# Designing a nanobody against a biotin/lipoyl-containing protein

The target is a biotin/lipoyl-containing protein from Actinomycetes, or possibly one domain of it.

Target sequence: MKNEVVVPELGEGVTDGFVVVWLKEVGETIDAGEGLVEVMTDKANVEVPAPSSGTLAEILVEADMRVKVGQTLAVIDSSS

Starting nanobody, numbered sequentially along the chain: QVQLVESGGGLAQAGGSLRLSCAASGRTSSILVIAWFRQPPGKEREFVAAGFWRSGNTYYADSVKGRFTISRDNAKNTVYLQMNSLKPEDTAVYYCAAIVDRGGKRRSWYDYWGQGTQVTVSS

Here is the predicted structure of the unmutated complex.
């Protein structure tokens, strides 16, 4: 099963930010709740957690790229 | 492990220009982002502009877009904020800040901060 990692709410009145750094690599096993990527806004630096356990299958947005709330950042493969 | 020192602040007239410098020293190879923030009198500190160290990509607050330009001299490990078309509302203490590659949890918004430089714009 593939689960999308999306940009969460980034704070009141904040609609976008940008990717600072990925904390995991493609192919790495992850647990639900682990930090995957840091997103910076004009108000906060937000660590985006894994929505599910599995393997980080794909990174869709590279570091330093602009993102919006709800945008898909990555795919987790939670089925073997 | 990174030190940041701002300079170039001062007094300007509305419509004028200033250029701020943020000199980085220490483990500068770990820097991912250098950003400028400002704190106007009696207000919360606010984001101004950011530059990604390696790619050179930039990001600006809407209030300064088109007037301010962030740039970098890689040979000097220095980031500049060129401030044009200055307005009285640009009056603030300006700070540079850095995000570095730590490989772990962050305890704060940015990892390192400079001491600040005062910019005053008179009408």
């Amino acid at each position: 099963m593939k689960n999308e990692v999306v940009v969460p709410e980034l704070g009141e009145g904040v609609t976008d930010g940008f990717v600072v750094v990925w904390l995991k690599e493609v192919g790495e096993t992850i647990d639900a709740g682990e930090g995957l990527v840091e997103v910076m806004t004009d108000k906060a630096n937000v660590e985006v957690p894994a929505p599910s356990s599995g393997t980080l299958a794909e990174i869709l947005v590279e570091a330093d790229m602009r993102v919006k709330v709800g945008q898909t950042l990555a795919v987790i493969d939670s089925s073997s | 492990q990174v030190q940041l020192v701002e300079s170039g602040g001062g007094l300007a007239q509305a419509g004028g220009s200033l250029r701020l410098s943020c000199a980085a020293s220490g483990r500068t190879s770990s820097i991912l982002v250098i950003a400028w923030f400002r704190q106007p009198p009696g207000k919360e500190r606010e984001f101004v502009a950011a530059g990604f160290w390696r790619s050179g990509n930039t990001y600006y607050a809407d209030s300064v877009k088109g007037r301010f330009t962030i740039s970098r001299d890689n040979a000097k490990n220095t980031v500049y904020l060129q401030m044009n078309s200055l307005k009285p509302e640009d009056t603030a203490v300006y700070y540079c800040a850095a995000i570095v590659d730590r490989g772990g949890k962050r305890r704060s918004w940015y990892d390192y901060w400079g001491q600040g430089t005062q910019v005053t714009v008179s009408s």

All structures and binding effects described here are computed, and none has been measured.

## 1. Ala50→Glu, Tyr59→Pro, Arg106→Val

This variant comes out behind the starting design in the prediction. It cannot be placed reliably on the target, so only the old contacts offer clues. Proline removes a ring that rests against target Phe18 and Arg66, valine cannot keep the salt bridge to target Glu38, and glutamate brings charge near the target's nonpolar Phe18 and Met40. Any of these could hurt.

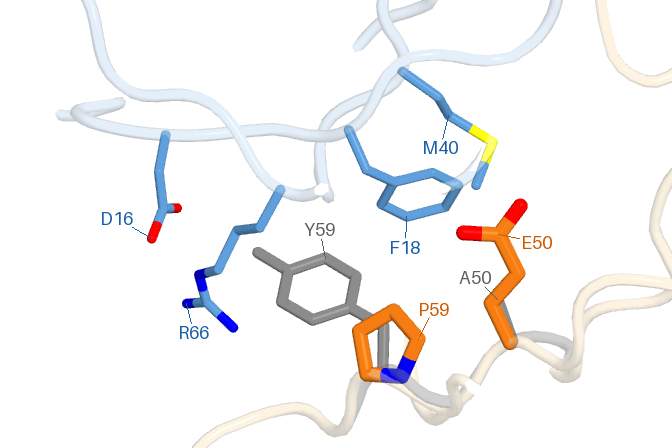
Tyr59→Pro and Ala50→Glu, overlaid on the starting pose near target Phe18, Met40 and Arg66, with old side chains gray, new ones orange and target residues blue. The close-ups each come from a single predicted structure, whose polar contacts are dashed; a bond that most other predictions lack is treated as absent in the text.

## 2. Val33→Pro, Ala50→Val, Arg106→Lys

The prediction puts this variant behind the start, again with an uncertain binding position. Binder Val33 and Ala50 only graze the target, but proline constrains the CDR1 backbone and valine needs more room than alanine. Lysine keeps arginine's charge, though perhaps not its fit to target Glu38.

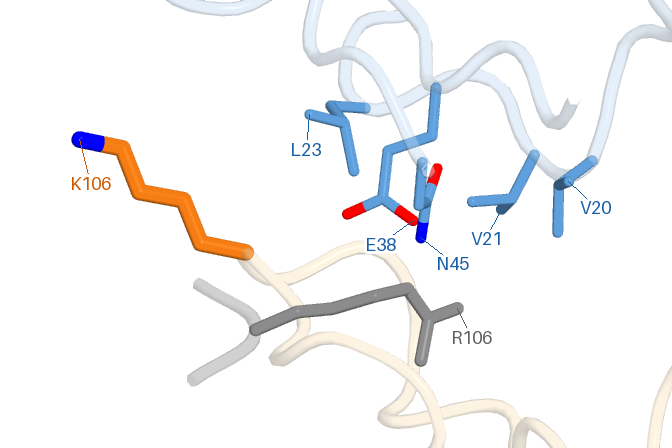
Arg106→Lys, overlaid on the starting pose near target Val21, Leu23 and Glu38.

## 3. Phe52→Gly, Tyr59→Trp

These CDR2 substitutions come out behind in the prediction, and no dependable complex emerges. Both original rings touch target Phe18, with Phe52 also reaching target Asp64 and Tyr59 reaching target Arg66. The pair removes one ring and enlarges the other, and their effects cannot be separated.

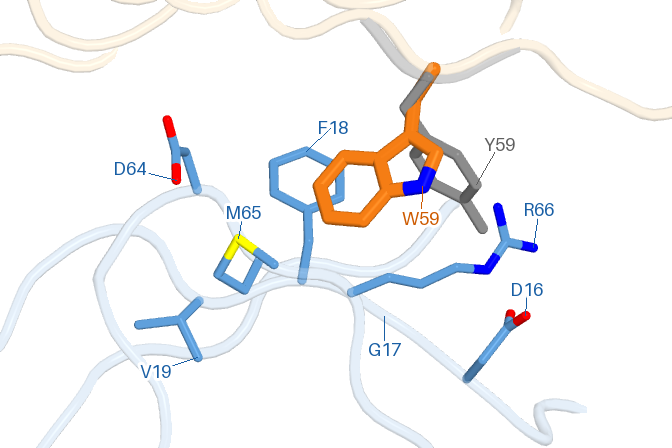
Tyr59→Trp, overlaid on the starting pose near target Phe18 and Arg66.

## 4. Phe52→Leu, Ser55→Ala, Arg106→Lys

Here the variant falls behind the start in the prediction, with its placement unresolved. Alanine lacks the hydroxyl of Ser55, which hydrogen-bonds to target Asp64. Leucine replaces a flat ring beside target Phe18, and lysine may alter the salt bridge to target Glu38. The starting design remains the current lead.

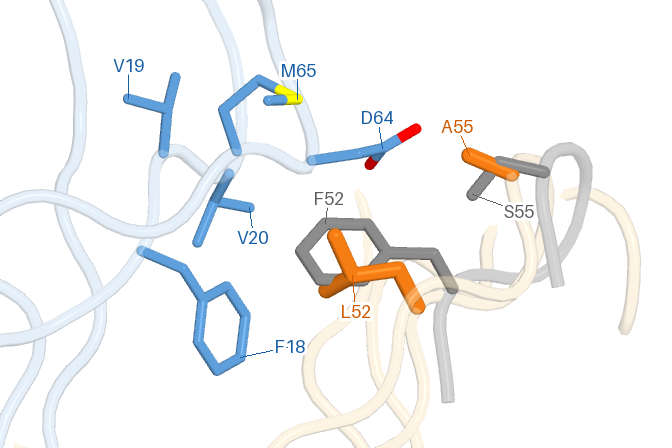
Phe52→Leu and Ser55→Ala beside target Phe18 and Asp64.

## 5. Phe52→Gly, Asn57→Asp, Tyr59→Trp

This combination comes out far ahead in the prediction and becomes the current lead. Where Asn57 only brushed target Asp64, Asp57 lies against target Phe18 and Arg66 and hydrogen-bonds to the Arg66 backbone. Trp59 keeps tyrosine's partners and extends to target Asp16, Gly17, Thr41 and Asp42.

Gly52 makes little contact. Binder Leu32 shifts from target Val21 to Val20, Ala63 and Asp64, while the Ser55 hydrogen bond and the Arg106 salt bridge to target Glu38 disappear.

Only Asn57→Asp distinguishes this from variant 3, so it is decisive in this background. A short, charged hydrogen-bond acceptor plausibly anchors CDR2 beside the positive Arg66, letting the broad tryptophan ring settle.

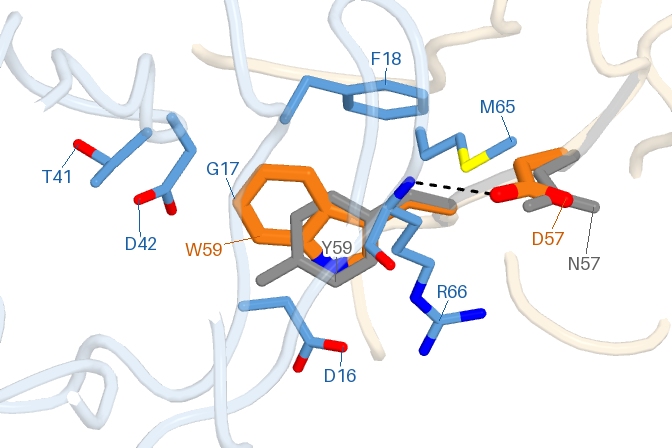
Tyr59→Trp and Asn57→Asp, with the old binder overlaid on the new pose, near target Asp16, Phe18, Asp42 and Arg66.

## 6. Ile34→Val, Trp109→Phe

The pair comes out ahead in the prediction, and both are carried forward. Phe109 in CDR3 covers target Met40, Asp42, Lys43 and Ala44 as tryptophan did, but gives up a hydrogen bond to the target's Thr41 backbone. Binder position 34 has no lasting target contact either way, and Leu32 loses target Val20. These contacts do not explain the gain.

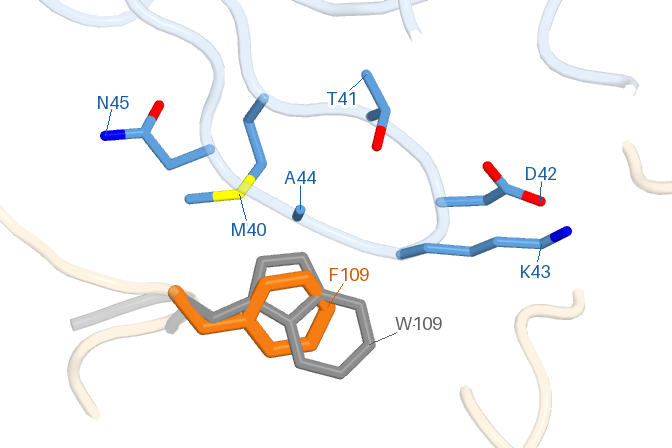
Trp109→Phe beside the target stretch from Met40 to Asn45.

## 7. Asp57→Asn, Trp59→Tyr, Phe109→Glu

This variant lands far behind the current lead in the prediction and has no well-defined position on the target. It reverses the substitutions that accompanied CDR2's wider contact around target Phe18 and Arg66. It also replaces a ring with a negative charge near target Asp42, where repulsion is plausible.

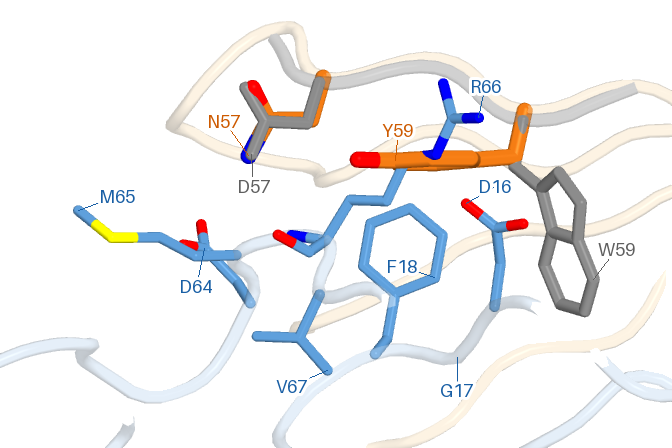
Trp59→Tyr and Asp57→Asn, overlaid on the current lead's pose near target Phe18 and Arg66.

## 8. Asp57→Met, Trp59→Met

The double methionine variant comes out far behind in the prediction, without a trustworthy model of the complex. Methionine is a poor substitute for aspartate's hydrogen bond to the target's Arg66 backbone, and its flexible chain lacks tryptophan's broad face. Hydrophobicity alone appears insufficient for this pair.

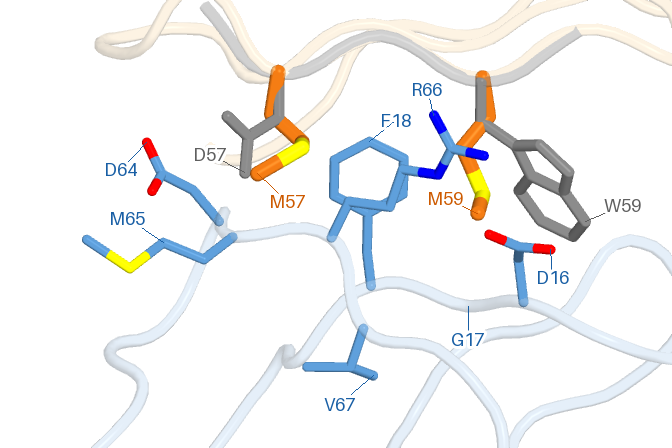
Trp59→Met and Asp57→Met, overlaid on the current lead's pose near target Gly17, Phe18 and Arg66.

## 9. Ala50→Trp, Arg54→Tyr, Arg107→Lys

The prediction places this trio far behind, and its orientation is uncertain. Binder Ala50 now sits against target Phe18, so tryptophan may crowd the interface. Arg54 and Arg107 use their backbones to bond to target Asp64 and Asn45 respectively, and Arg107 also touches target Met40. New side chains could disturb these contacts too.

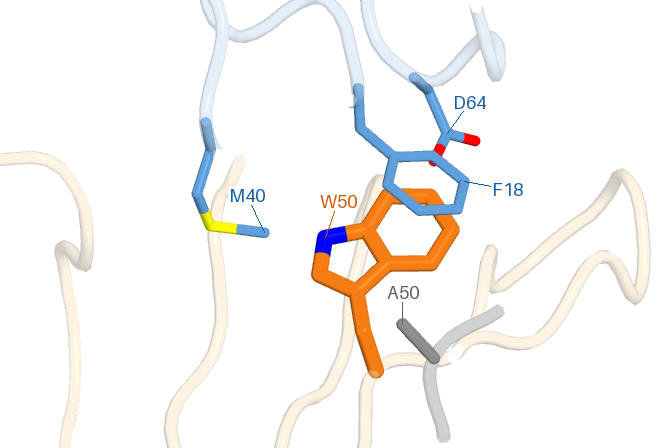
Ala50→Trp beside target Phe18, Met40 and Asp64.

## 10. Arg107→Tyr, Tyr110→Val

This variant comes out about level in the prediction and is not kept. Both binder positions lose steady contact with target Met40, and the backbone bond from 107 to target Asn45 goes too. Meanwhile, binder Lys105 takes over Arg106's salt bridge to target Glu47, Arg106 leaves target Leu23, and both Leu32 and Arg106 gain target Val20. This rearrangement may offset the losses.

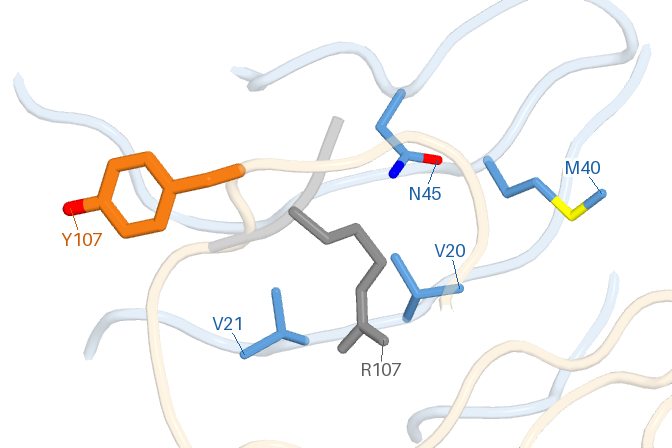
Arg107→Tyr near target Val20, Met40 and Asn45.

## 11. Leu32→Ile, Asp57→Ser, Phe109→Tyr

Together these come out behind in the prediction. Ser57 keeps the hydrogen bond to the target's Arg66 backbone, but trades close contact with target Phe18 and Arg66 for Met65. Ile32 adds target Val20, and Tyr109 bonds to the target's Asp42 backbone.

Elsewhere, binder Arg107 gains a salt bridge to target Glu38 as Arg106 loses contact there, and binder Lys65 approaches the like-charged target Arg66. Losing aspartate's fit and charge may outweigh the new bonds, though that substitution is not isolated.

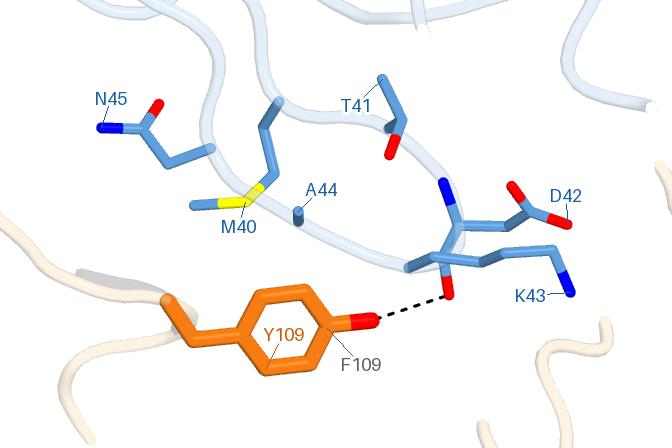
Phe109→Tyr beside target Met40, Asp42, Lys43 and Ala44.

## 12. Asp57→Asn, Ile99→Leu

These conservative substitutions leave the variant far behind in the prediction, with no reliable placement. Asparagine resembles aspartate in size but lacks its charge beside target Arg66, and the result echoes the contrast between variants 3 and 5. Leucine may also fit less well where binder Ile99 meets target Val20 and Met40.

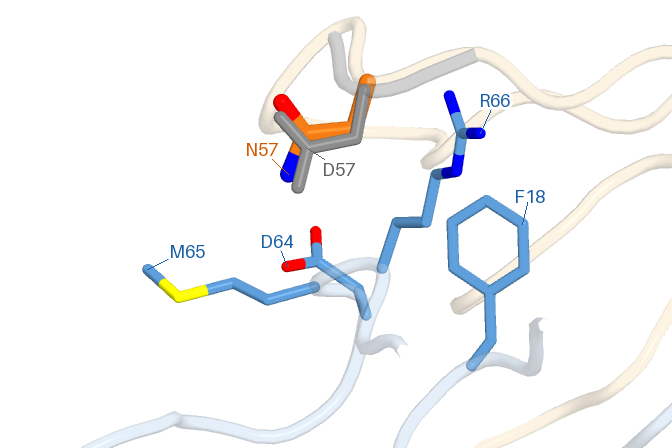
Asp57→Asn, overlaid on the current lead's pose near target Phe18 and Arg66.

## 13. Asp57→Glu, Thr58→Gln

The variant comes out far behind in the prediction. Glu57 still touches target Arg66, but loses the hydrogen bond to its backbone and the contact with target Phe18. Gln58 preserves threonine's main-chain bond to Arg66, while binder Ser55 loosens from target Asp64. Glutamate's extra length is the likelier cause, suggesting that charge needs the proper reach, although glutamine may contribute.

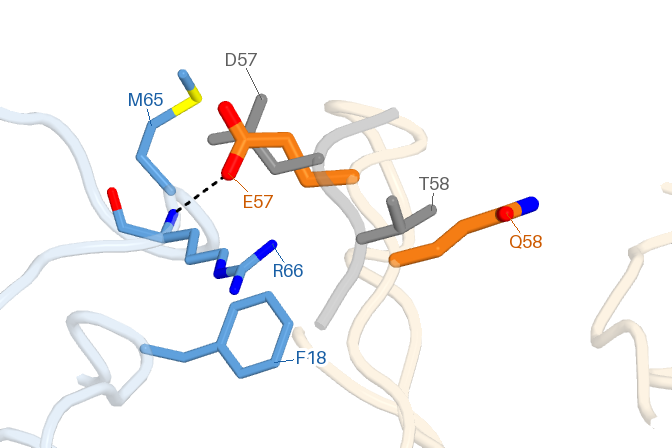
Asp57→Glu and Thr58→Gln beside target Phe18, Met65 and Arg66.

## 14. Thr58→Pro, Trp59→Tyr, Phe109→Tyr

This set also falls far behind in the prediction, and its binding position is unclear. Proline lacks a backbone NH and restricts the chain where binder Thr58 bonds to target Arg66. Tyrosine at 59 offers a smaller face than tryptophan, while at 109 it adds a hydroxyl near target Asp42. No single cause can be assigned.

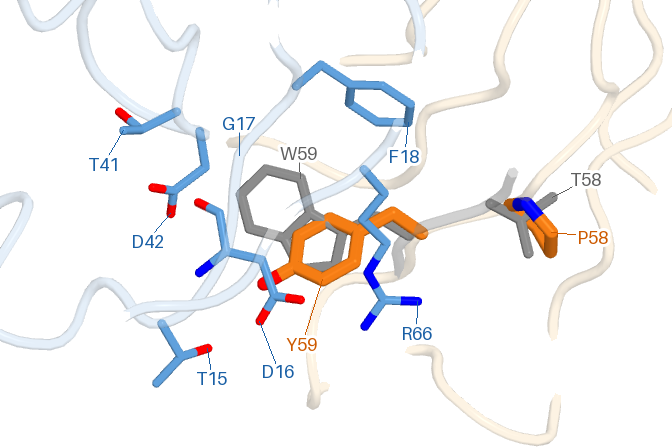
Trp59→Tyr and Thr58→Pro, overlaid on the current lead's pose near target Asp16, Phe18, Asp42 and Arg66.

## 15. Val33→Leu, Arg54→Tyr, Tyr110→Gln

The prediction leaves this variant far behind, without a convincing arrangement on the target. Leucine may crowd target Phe18, which binder Val33 already touches, and glutamine removes a ring from target Met40. Arg54→Tyr, at a backbone contact with target Asp64, is shared with variant 9 but is never tried alone.

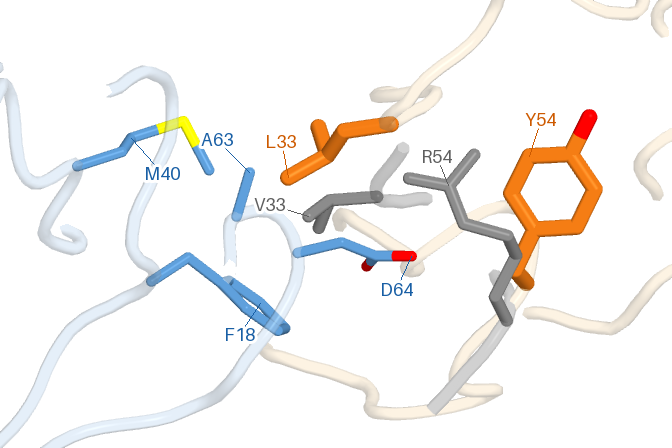
Val33→Leu and Arg54→Tyr near target Phe18, Ala63 and Asp64.

## 16. Gly51→Tyr, Phe109→Trp, Tyr110→Phe

This variant comes out ahead in the prediction and becomes the current lead. Trp109 gives up target Met40, keeps Asp42, Lys43 and Ala44, regains the bond to the Thr41 backbone, and bonds through its own backbone to target Asn45. Phe110 retains target Met40, while Tyr51, like glycine, only skims target Phe18.

As in variant 10, binder Lys105 takes over the salt bridge to target Glu47, Leu32 and Arg106 gain target Val20, and Arg107 leaves target Met40. The added hydrogen bonds may help, but variant 6 improved while removing this tryptophan, so the credit belongs to the combination.

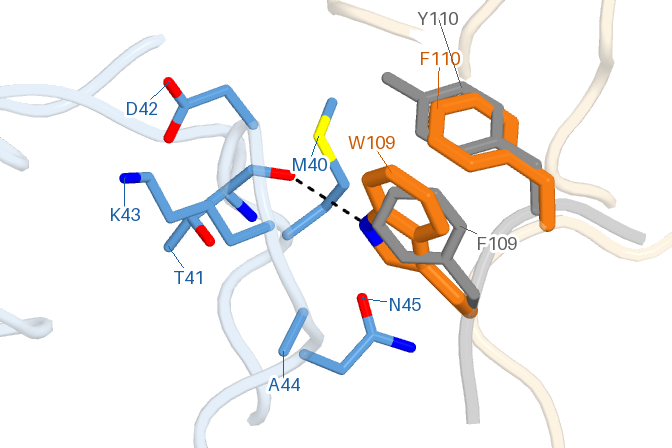
Phe109→Trp and Tyr110→Phe beside target Met40, Thr41, Asp42 and Asn45.

## What the target wants from a binder

Variant 16 is the best design overall, far ahead of the start in the prediction and with a confidently modelled interface. It carries Ile34→Val, Gly51→Tyr, Phe52→Gly, Asn57→Asp, Tyr59→Trp and Tyr110→Phe.

Final sequence: QVQLVESGGGLAQAGGSLRLSCAASGRTSSILVVAWFRQPPGKEREFVAAYGWRSGDTWYADSVKGRFTISRDNAKNTVYLQMNSLKPEDTAVYYCAAIVDRGGKRRSWFDYWGQGTQVTVSS

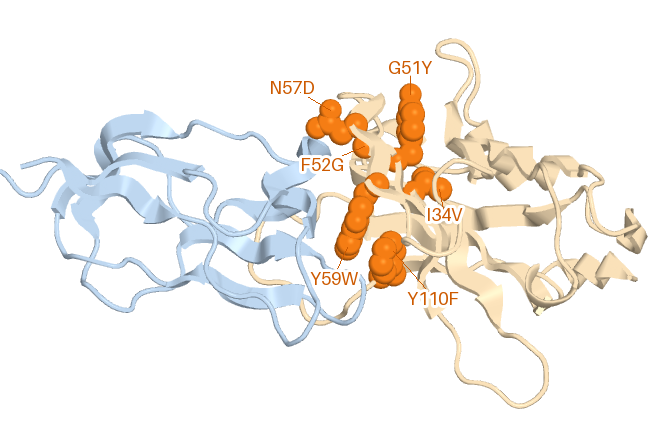
The final complex, with the target pale blue, the binder pale orange and side chains that differ from the start as orange spheres.

The predictions most clearly favor a short, acidic side chain at binder position 57, against target Phe18 and Arg66. They pair it with glycine at 52 and a broad tryptophan at 59 that also reaches target Asp16, Gly17, Thr41 and Asp42. Backbone bonds from binder 54, 55 and 58 to target Asp64 and Arg66 support this patch.

Around it, the favored design keeps small Val33 and Ala50 against target Phe18, and aliphatic Leu32 and Ile99 against target Val20. In CDR3, tryptophan or phenylalanine at 109 covers target Asp42 to Ala44. Phe110 meets target Met40, Arg106 meets target Glu38 and Lys105 pairs with target Glu47, while side chains at 107 and 110 appear more exchangeable.

The predictions argue against neutral or longer residues at binder 57, smaller ones at 59, added bulk at 33 or 50, proline at 33, 58 or 59, and an acid at 109. Most of these warnings come from combined substitutions and are correspondingly tentative.